# Refining a nanobody against a HicB family antitoxin

The target is a HicB family antitoxin from a type II toxin-antitoxin system of an uncultured Megasphaera species, and the sequence may represent just one domain. The binding site spans strands, loops and helices.

Target sequence: MKYAMQYVYPALFAQKKEGGYAIEFPDFPWLHAKGKTWTTAFAAAEEALNRWLWHAEEEGKALPRPTNPAALTPAADAFISLIKADTWEYRKKHDTRTIDRMITLPKWLDTMGQERAINYSMLLQSTLMEMFHHNH

Starting nanobody: QVQLQESGGGLVQAGGSLRLSCAASGSISRIAYMGWYRQAPGKQRELVAAIFSSGSALYANSVKGRFTISRDNAANTVYLQMNSLKPEDTAVYYCNVKVKVDEYDAPEYWGQGTQVTVSS

Modelled complex:
Amino acid sequence: MKYAMQYVYPALFAQKKEGGYAIEFPDFPWLHAKGKTWTTAFAAAEEALNRWLWHAEEEGKALPRPTNPAALTPAADAFISLIKADTWEYRKKHDTRTIDRMITLPKWLDTMGQERAINYSMLLQSTLMEMFHHNH
Amino acid sequence: QVQLQESGGGLVQAGGSLRLSCAASGSISRIAYMGWYRQAPGKQRELVAAIFSSGSALYANSVKGRFTISRDNAANTVYLQMNSLKPEDTAVYYCNVKVKVDEYDAPEYWGQGTQVTVSS
């Protein structure tokens, strides 16, 4: 399954009696976030959404179609905000797992690379990141 | 493993009121979401109102100001107060409950439906 890796979903921000905000996602009712201020609540919502979407991508899960907030009205003392997730950027920051791969290249090319102290792992990573970044 | 008991439907004249209830029982560790959906003949099932564990609620624009969703957490029961009913509200109303099982999933359960008929 191919994933967009960039997503937007609505979130319901409900002001709590004791102060701060509780966040609910209509498309992910199990997913919750909270914060004392707009800034911290929004950041917590982004983190929760990115973490879940990263997990869903790794597990190959189908993603829900985002609810259209224009068709819905929240109850009093709540508002809807759109939350963006970017699992490409989230992986870059949080996925530290590595894997070893054997590569084969012509001996003459390897000799040139060794003479110039080329780090093949770094070169490969940079090239793949550039290649896949353009697909965003 | 989760049973939903719906009640409160029936026949009512336009402008009248009904109150639907749905009680959840069985293997219910944490209810993340309780909602009401409706389906008229030949139409797709649509969301009417939903209430989250936080107490936050959402409504379809078509029922805004006329319907009120509420829940009794101790009884694991959700209610839909339907006022100013219109013939267009005629449908089978279904209770929907999502029970959180972990950080990643909340399987959903549906009631059997209750008929609401609004005569003109």

All structures and binding outcomes here are computed predictions, not measurements. Residues are numbered sequentially along each chain, without an antibody numbering scheme.

Initially, the binder's CDR1 rests on target Pro29, while CDR3 meets target Trp30, Trp52 and His55. CDR2 covers target Leu12, Glu24, Phe25 and Pro26 and, with the adjoining framework, hydrogen-bonds along the target backbone between Ala70 and Ala75.

## 1. F52V+K100S+A106F

The candidate F52V+K100S+A106F is a poorer predicted binder than the starting design. In CDR2, Phe52 lies against target Leu12, Glu24, Phe25 and Pro26, whereas the smaller valine reaches only Glu24. In CDR3, Ser100 loses lysine's hydrogen bond to the target Trp30 backbone, and Phe106 adds contact with target Trp52. The binder also shifts. Lost packing may contribute, but the three effects cannot be separated.

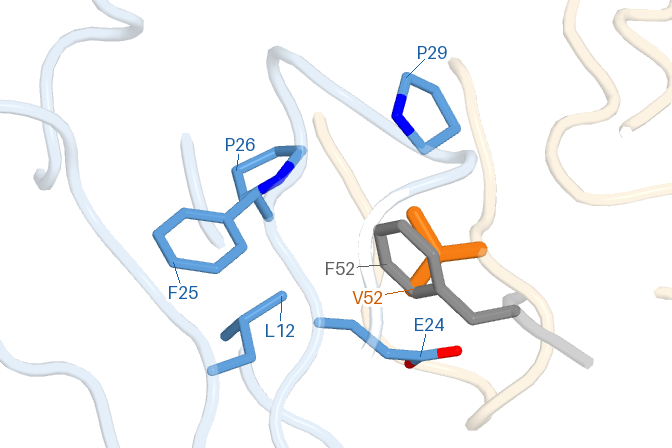
F52V is shown near target Leu12, Glu24, Phe25 and Pro26, with the old side chain gray, the new one orange and target residues blue. Dashes in these pictures mark polar contacts in a single prediction; only those that persist from model to model count as bonds in the text.

## 2. S56T

S56T is predicted to be tolerated, with no clear gain, so the starting design stays. This CDR2 residue keeps its hydroxyl and gains a methyl group, trading contact with target Leu12 for Ala14 in an apparently even exchange.

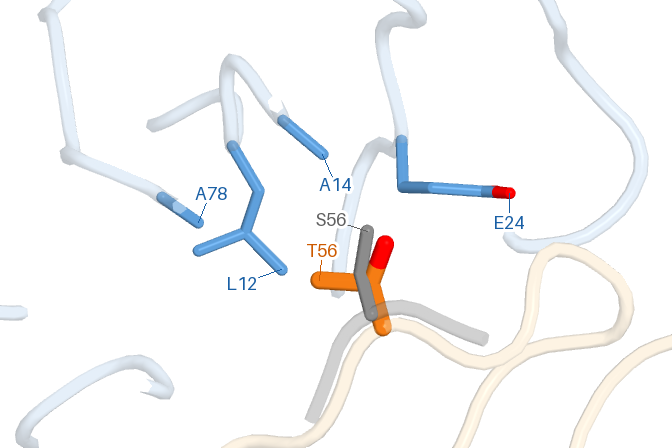
S56T is shown beside target Leu12, Ala14 and Glu24.

## 3. A32V

A32V is predicted to improve binding, and this candidate becomes the best design so far. The CDR1 residue touches target Pro29 both before and after. Valine's larger nonpolar surface probably covers the proline ring more fully.

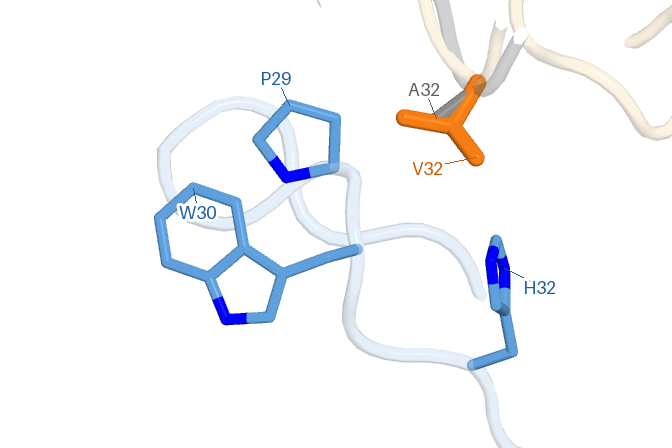
A32V appears with target Pro29, Trp30 and His32.

## 4. Y104F+D105E

Y104F+D105E is expected to leave affinity about unchanged and is not kept. In CDR3, phenylalanine preserves tyrosine's packing against target Trp52 and His55, and its backbone still hydrogen-bonds to target Trp30 and Trp52. The hydroxyl therefore seems dispensable. Either acidic residue at binder position 105 only grazes target Trp30.

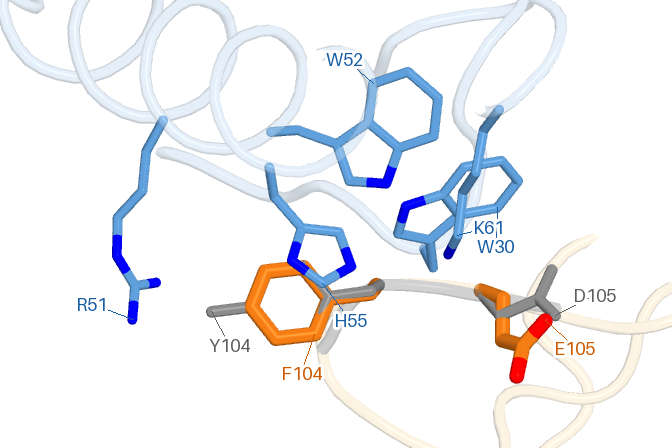
Y104F+D105E is shown with target Trp30, Trp52 and His55.

## 5. L58F+Y104W+D105E

Predicted to be advantageous, L58F+Y104W+D105E joins A32V in the best design so far. The broader ring of binder Trp104 keeps tyrosine's contacts and reaches target Arg51, which also gains a salt bridge with binder Glu103. In CDR2, Phe58 retains target Pro26 and exchanges Leu12 and Pro74 for Leu72. The gains apparently outweigh contacts lost by binder Phe52 and Ser54. Binder Glu105 remains peripheral, so the new rings are likelier contributors, though neither is tested alone.

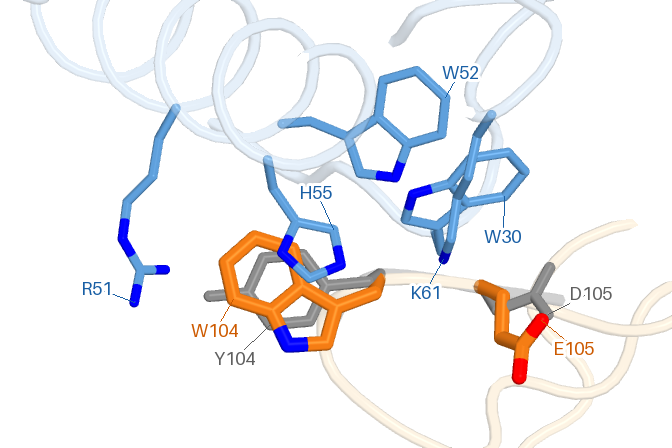
Y104W+D105E appears beside target Arg51, Trp52 and His55.

## 6. S56H+F58Y+K98P

S56H+F58Y+K98P is predicted to impair binding severely and is discarded. Binder His56 hydrogen-bonds to target Glu24 where serine bonded to Lys16, while Tyr58 keeps the same partners. In CDR3, Pro98 still touches target Pro29, but proline restricts the backbone and may distort the loop. Binder Phe52 also loses target Leu12 and Phe25, so some of the harm may be indirect.

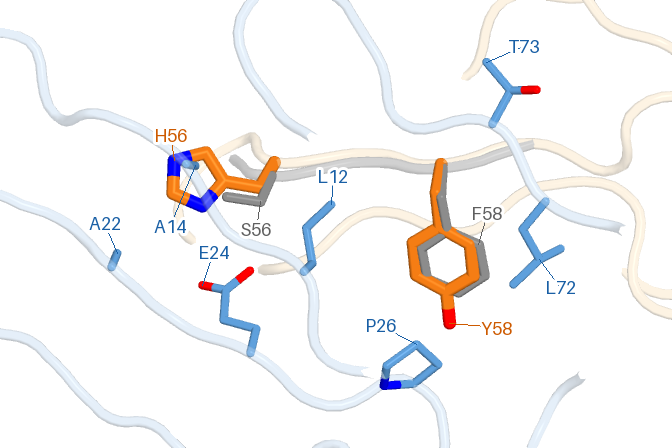
S56H+F58Y is shown among target Ala14, Glu24, Pro26 and Leu72.

## 7. V32I+K98Q+W104Y

V32I+K98Q+W104Y is a much poorer predicted binder and is set aside. Binder Ile32 adds contact with target Trp30, but Gln98 largely loses lysine's packing on target Pro29. Binder Tyr104 keeps the backbone hydrogen bonds yet packs only against target His55, and the pose changes. Since earlier designs accommodate Tyr104, that reversion may be only part of the explanation.

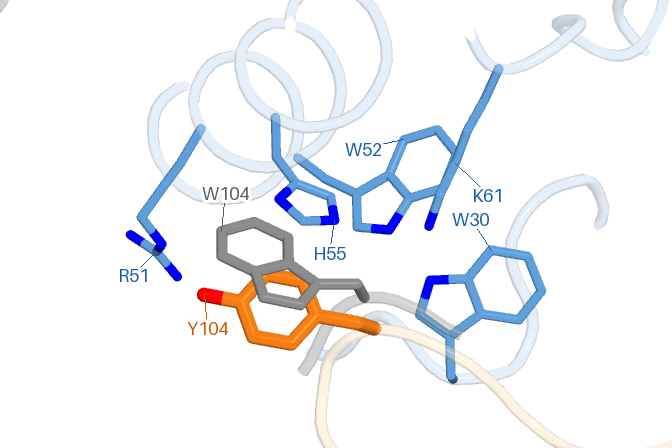
W104Y is drawn with target Arg51, Trp52 and His55.

## 8. F52R

F52R is expected to reduce affinity sharply and is not kept. Arginine hydrogen-bonds to the target Pro26 backbone but gives up phenylalanine's contacts with target Leu12, Phe25 and Pro29. The binder moves, breaking its backbone hydrogen bonds with target Thr73 and Ala75. This single substitution suggests that a flexible, charged side chain suits the largely nonpolar patch poorly, even with target Glu24 nearby.

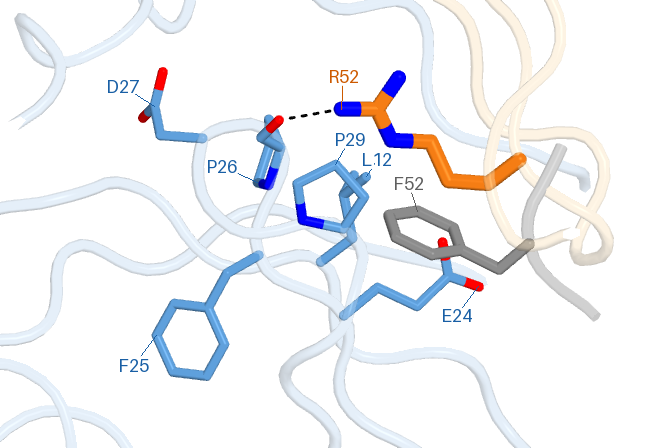
F52R is shown against target Leu12, Glu24, Phe25 and Pro26.

## 9. Y33P+F52S+A106L

Y33P+F52S+A106L is predicted to be highly damaging and is dropped. The original binder residues contact target Pro29, the Leu12 patch and Trp30, respectively. The candidate cannot be placed reliably, so its new contacts are unknown. Removing two aromatic rings is one plausible cause, and the added bulk at binder position 106 is another.

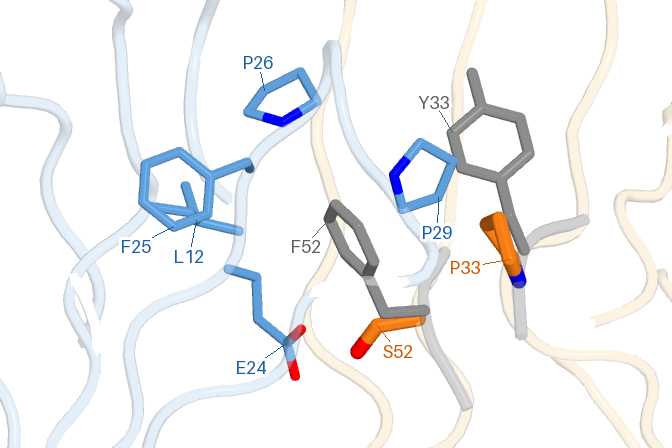
Y33P+F52S is overlaid on the earlier design's pose, near target Leu12, Phe25 and Pro29.

## 10. F52R+W104S

F52R+W104S is predicted to impair binding greatly, leaving the best design so far unchanged. No dependable bound arrangement emerges. F52R already causes a large predicted loss alone, so the further cost of removing the binder's ring from target Arg51, Trp52 and His55 is unclear.

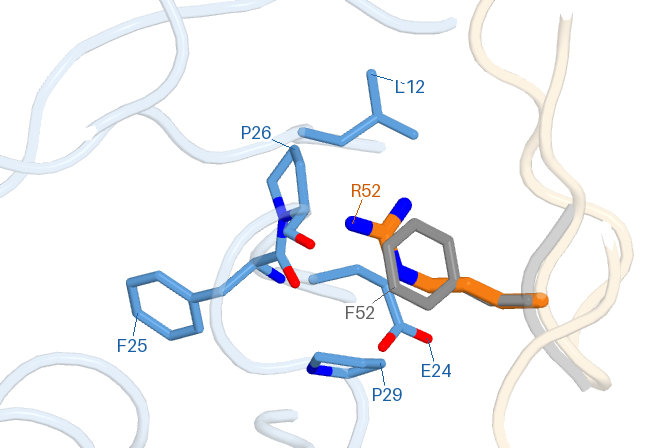
F52R is superimposed on the earlier design's pose, beside target Leu12, Glu24 and Phe25.

## 11. R30N

R30N is predicted to be neutral and is not carried forward. Neither arginine nor asparagine at this CDR1 position makes a persistent target contact here, which probably explains why losing the charge matters little.

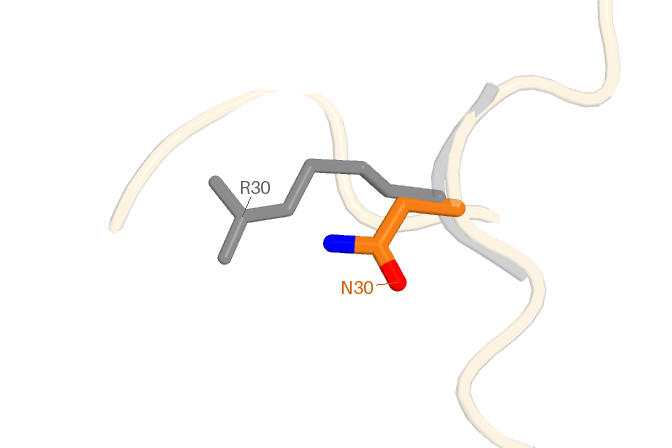
R30N is shown with no target residue close enough to draw.

## 12. A106L

A106L is expected to reduce affinity substantially and is rejected. Leucine keeps alanine's contact with target Trp30 and adds Pro29, and binder Trp104 gains neighbors too. However, binder Lys98 leaves target Pro29, Lys100 loses its hydrogen bond to target Trp30, and Glu103 loses its salt bridge with target Arg51. The extra bulk seems to rearrange CDR3, creating new contacts at the expense of more useful ones.

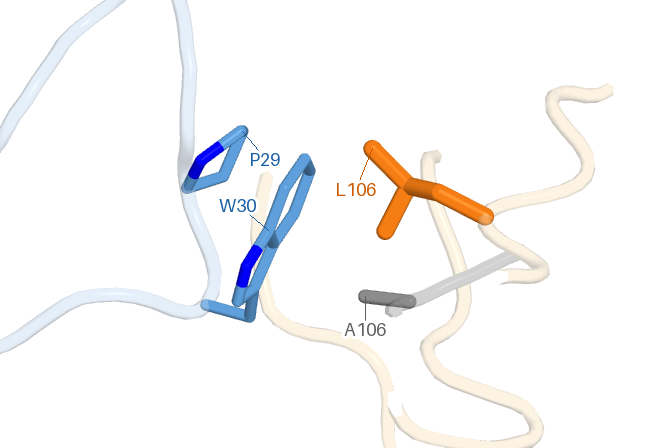
A106L appears next to target Pro29 and Trp30.

## 13. F52V+W104M

F52V+W104M is a poorer predicted binder and is not retained. Binder Met104 preserves the backbone hydrogen bonds and the packing on target Trp52 and His55, but misses Arg51. As in candidate 1, binder Val52 reaches only target Glu24 and the pose shifts. That repetition implicates valine, although methionine may share responsibility.

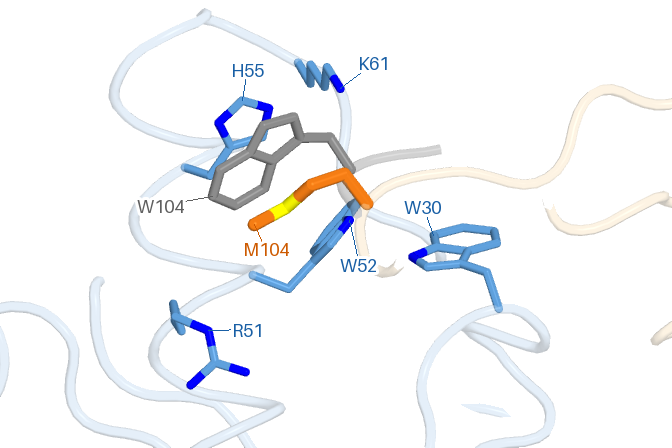
W104M is shown with target Arg51, Trp52 and His55.

## 14. Y33L+S56T

Y33L+S56T is expected to enhance affinity, making this the best design so far. In CDR1, leucine takes over tyrosine's contact with target Pro29. Binder Thr56 keeps serine's hydrogen bond to target Lys16 and adds packing on Leu12. S56T alone is predicted to be neutral in candidate 2, which hints that leucine fits the proline better, but the surrounding design has changed and either substitution could contribute.

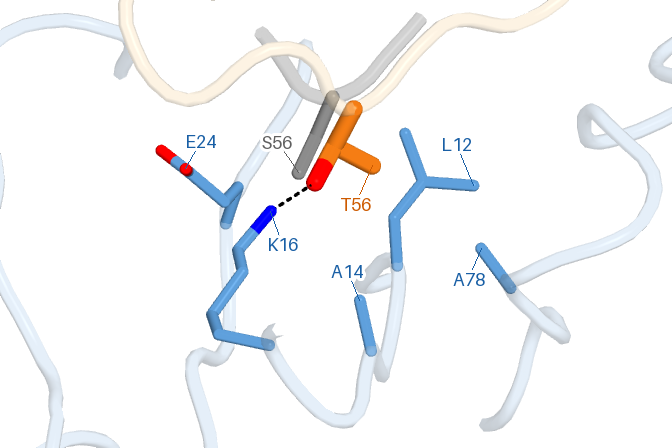
S56T is drawn beside target Leu12, Ala14 and Lys16.

## 15. V32L+F52W+D102G

V32L+F52W+D102G is predicted to be damaging and is not adopted. Binder Leu32 adds contact with target Trp30, while the new tryptophan covers much of phenylalanine's patch, exchanging target Pro29 for Pro26. In CDR3, Gly102 loses only a glancing contact but may loosen the loop. Binder Thr56 and Lys100 lose their hydrogen bonds to target Lys16 and Trp30, respectively, perhaps through crowding or added flexibility.

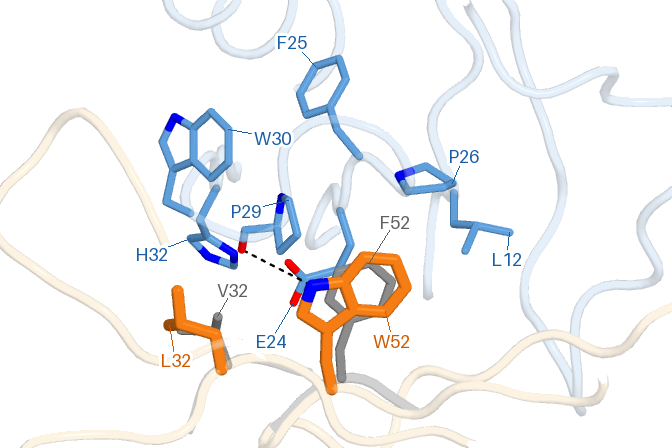
V32L+F52W appears among target Leu12, Phe25, Pro26, Pro29 and Trp30.

## What the target wants from a binder

The overall best design is candidate 14, which carries A32V+Y33L+S56T+L58F+Y104W+D105E. It is a much better predicted binder than the starting nanobody, with a confidently modelled interface.

Final sequence: QVQLQESGGGLVQAGGSLRLSCAASGSISRIVLMGWYRQAPGKQRELVAAIFSSGTAFYANSVKGRFTISRDNAANTVYLQMNSLKPEDTAVYYCNVKVKVDEWEAPEYWGQGTQVTVSS

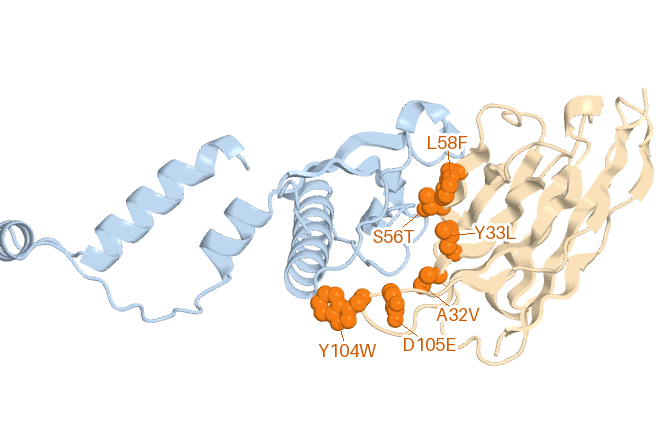
The final complex shows the target in pale blue and the binder in pale orange, with side chains that differ from the start as orange spheres.

The predictions favor phenylalanine at binder position 52, against target Leu12, Glu24, Phe25 and Pro29, and medium-sized nonpolar residues at binder positions 32 and 33, against Pro29. In the favored combinations, binder Thr56 offers a hydroxyl to target Lys16, Phe58 lays a ring on target Pro26 and Leu72, and Trp104 spans target Arg51, Trp52 and His55.

They also favor preserving the binder's polar network: backbone hydrogen bonds from Ala57, Tyr59 and Asn61, the bond from Lys100 to target Trp30, and the salt bridge from Glu103 to target Arg51. Binder position 106 is best kept small, and small or charged residues at position 52 are best avoided. Replacing binder Lys98 or enlarging Phe52 also looks unfavorable, although that evidence comes only from combined substitutions.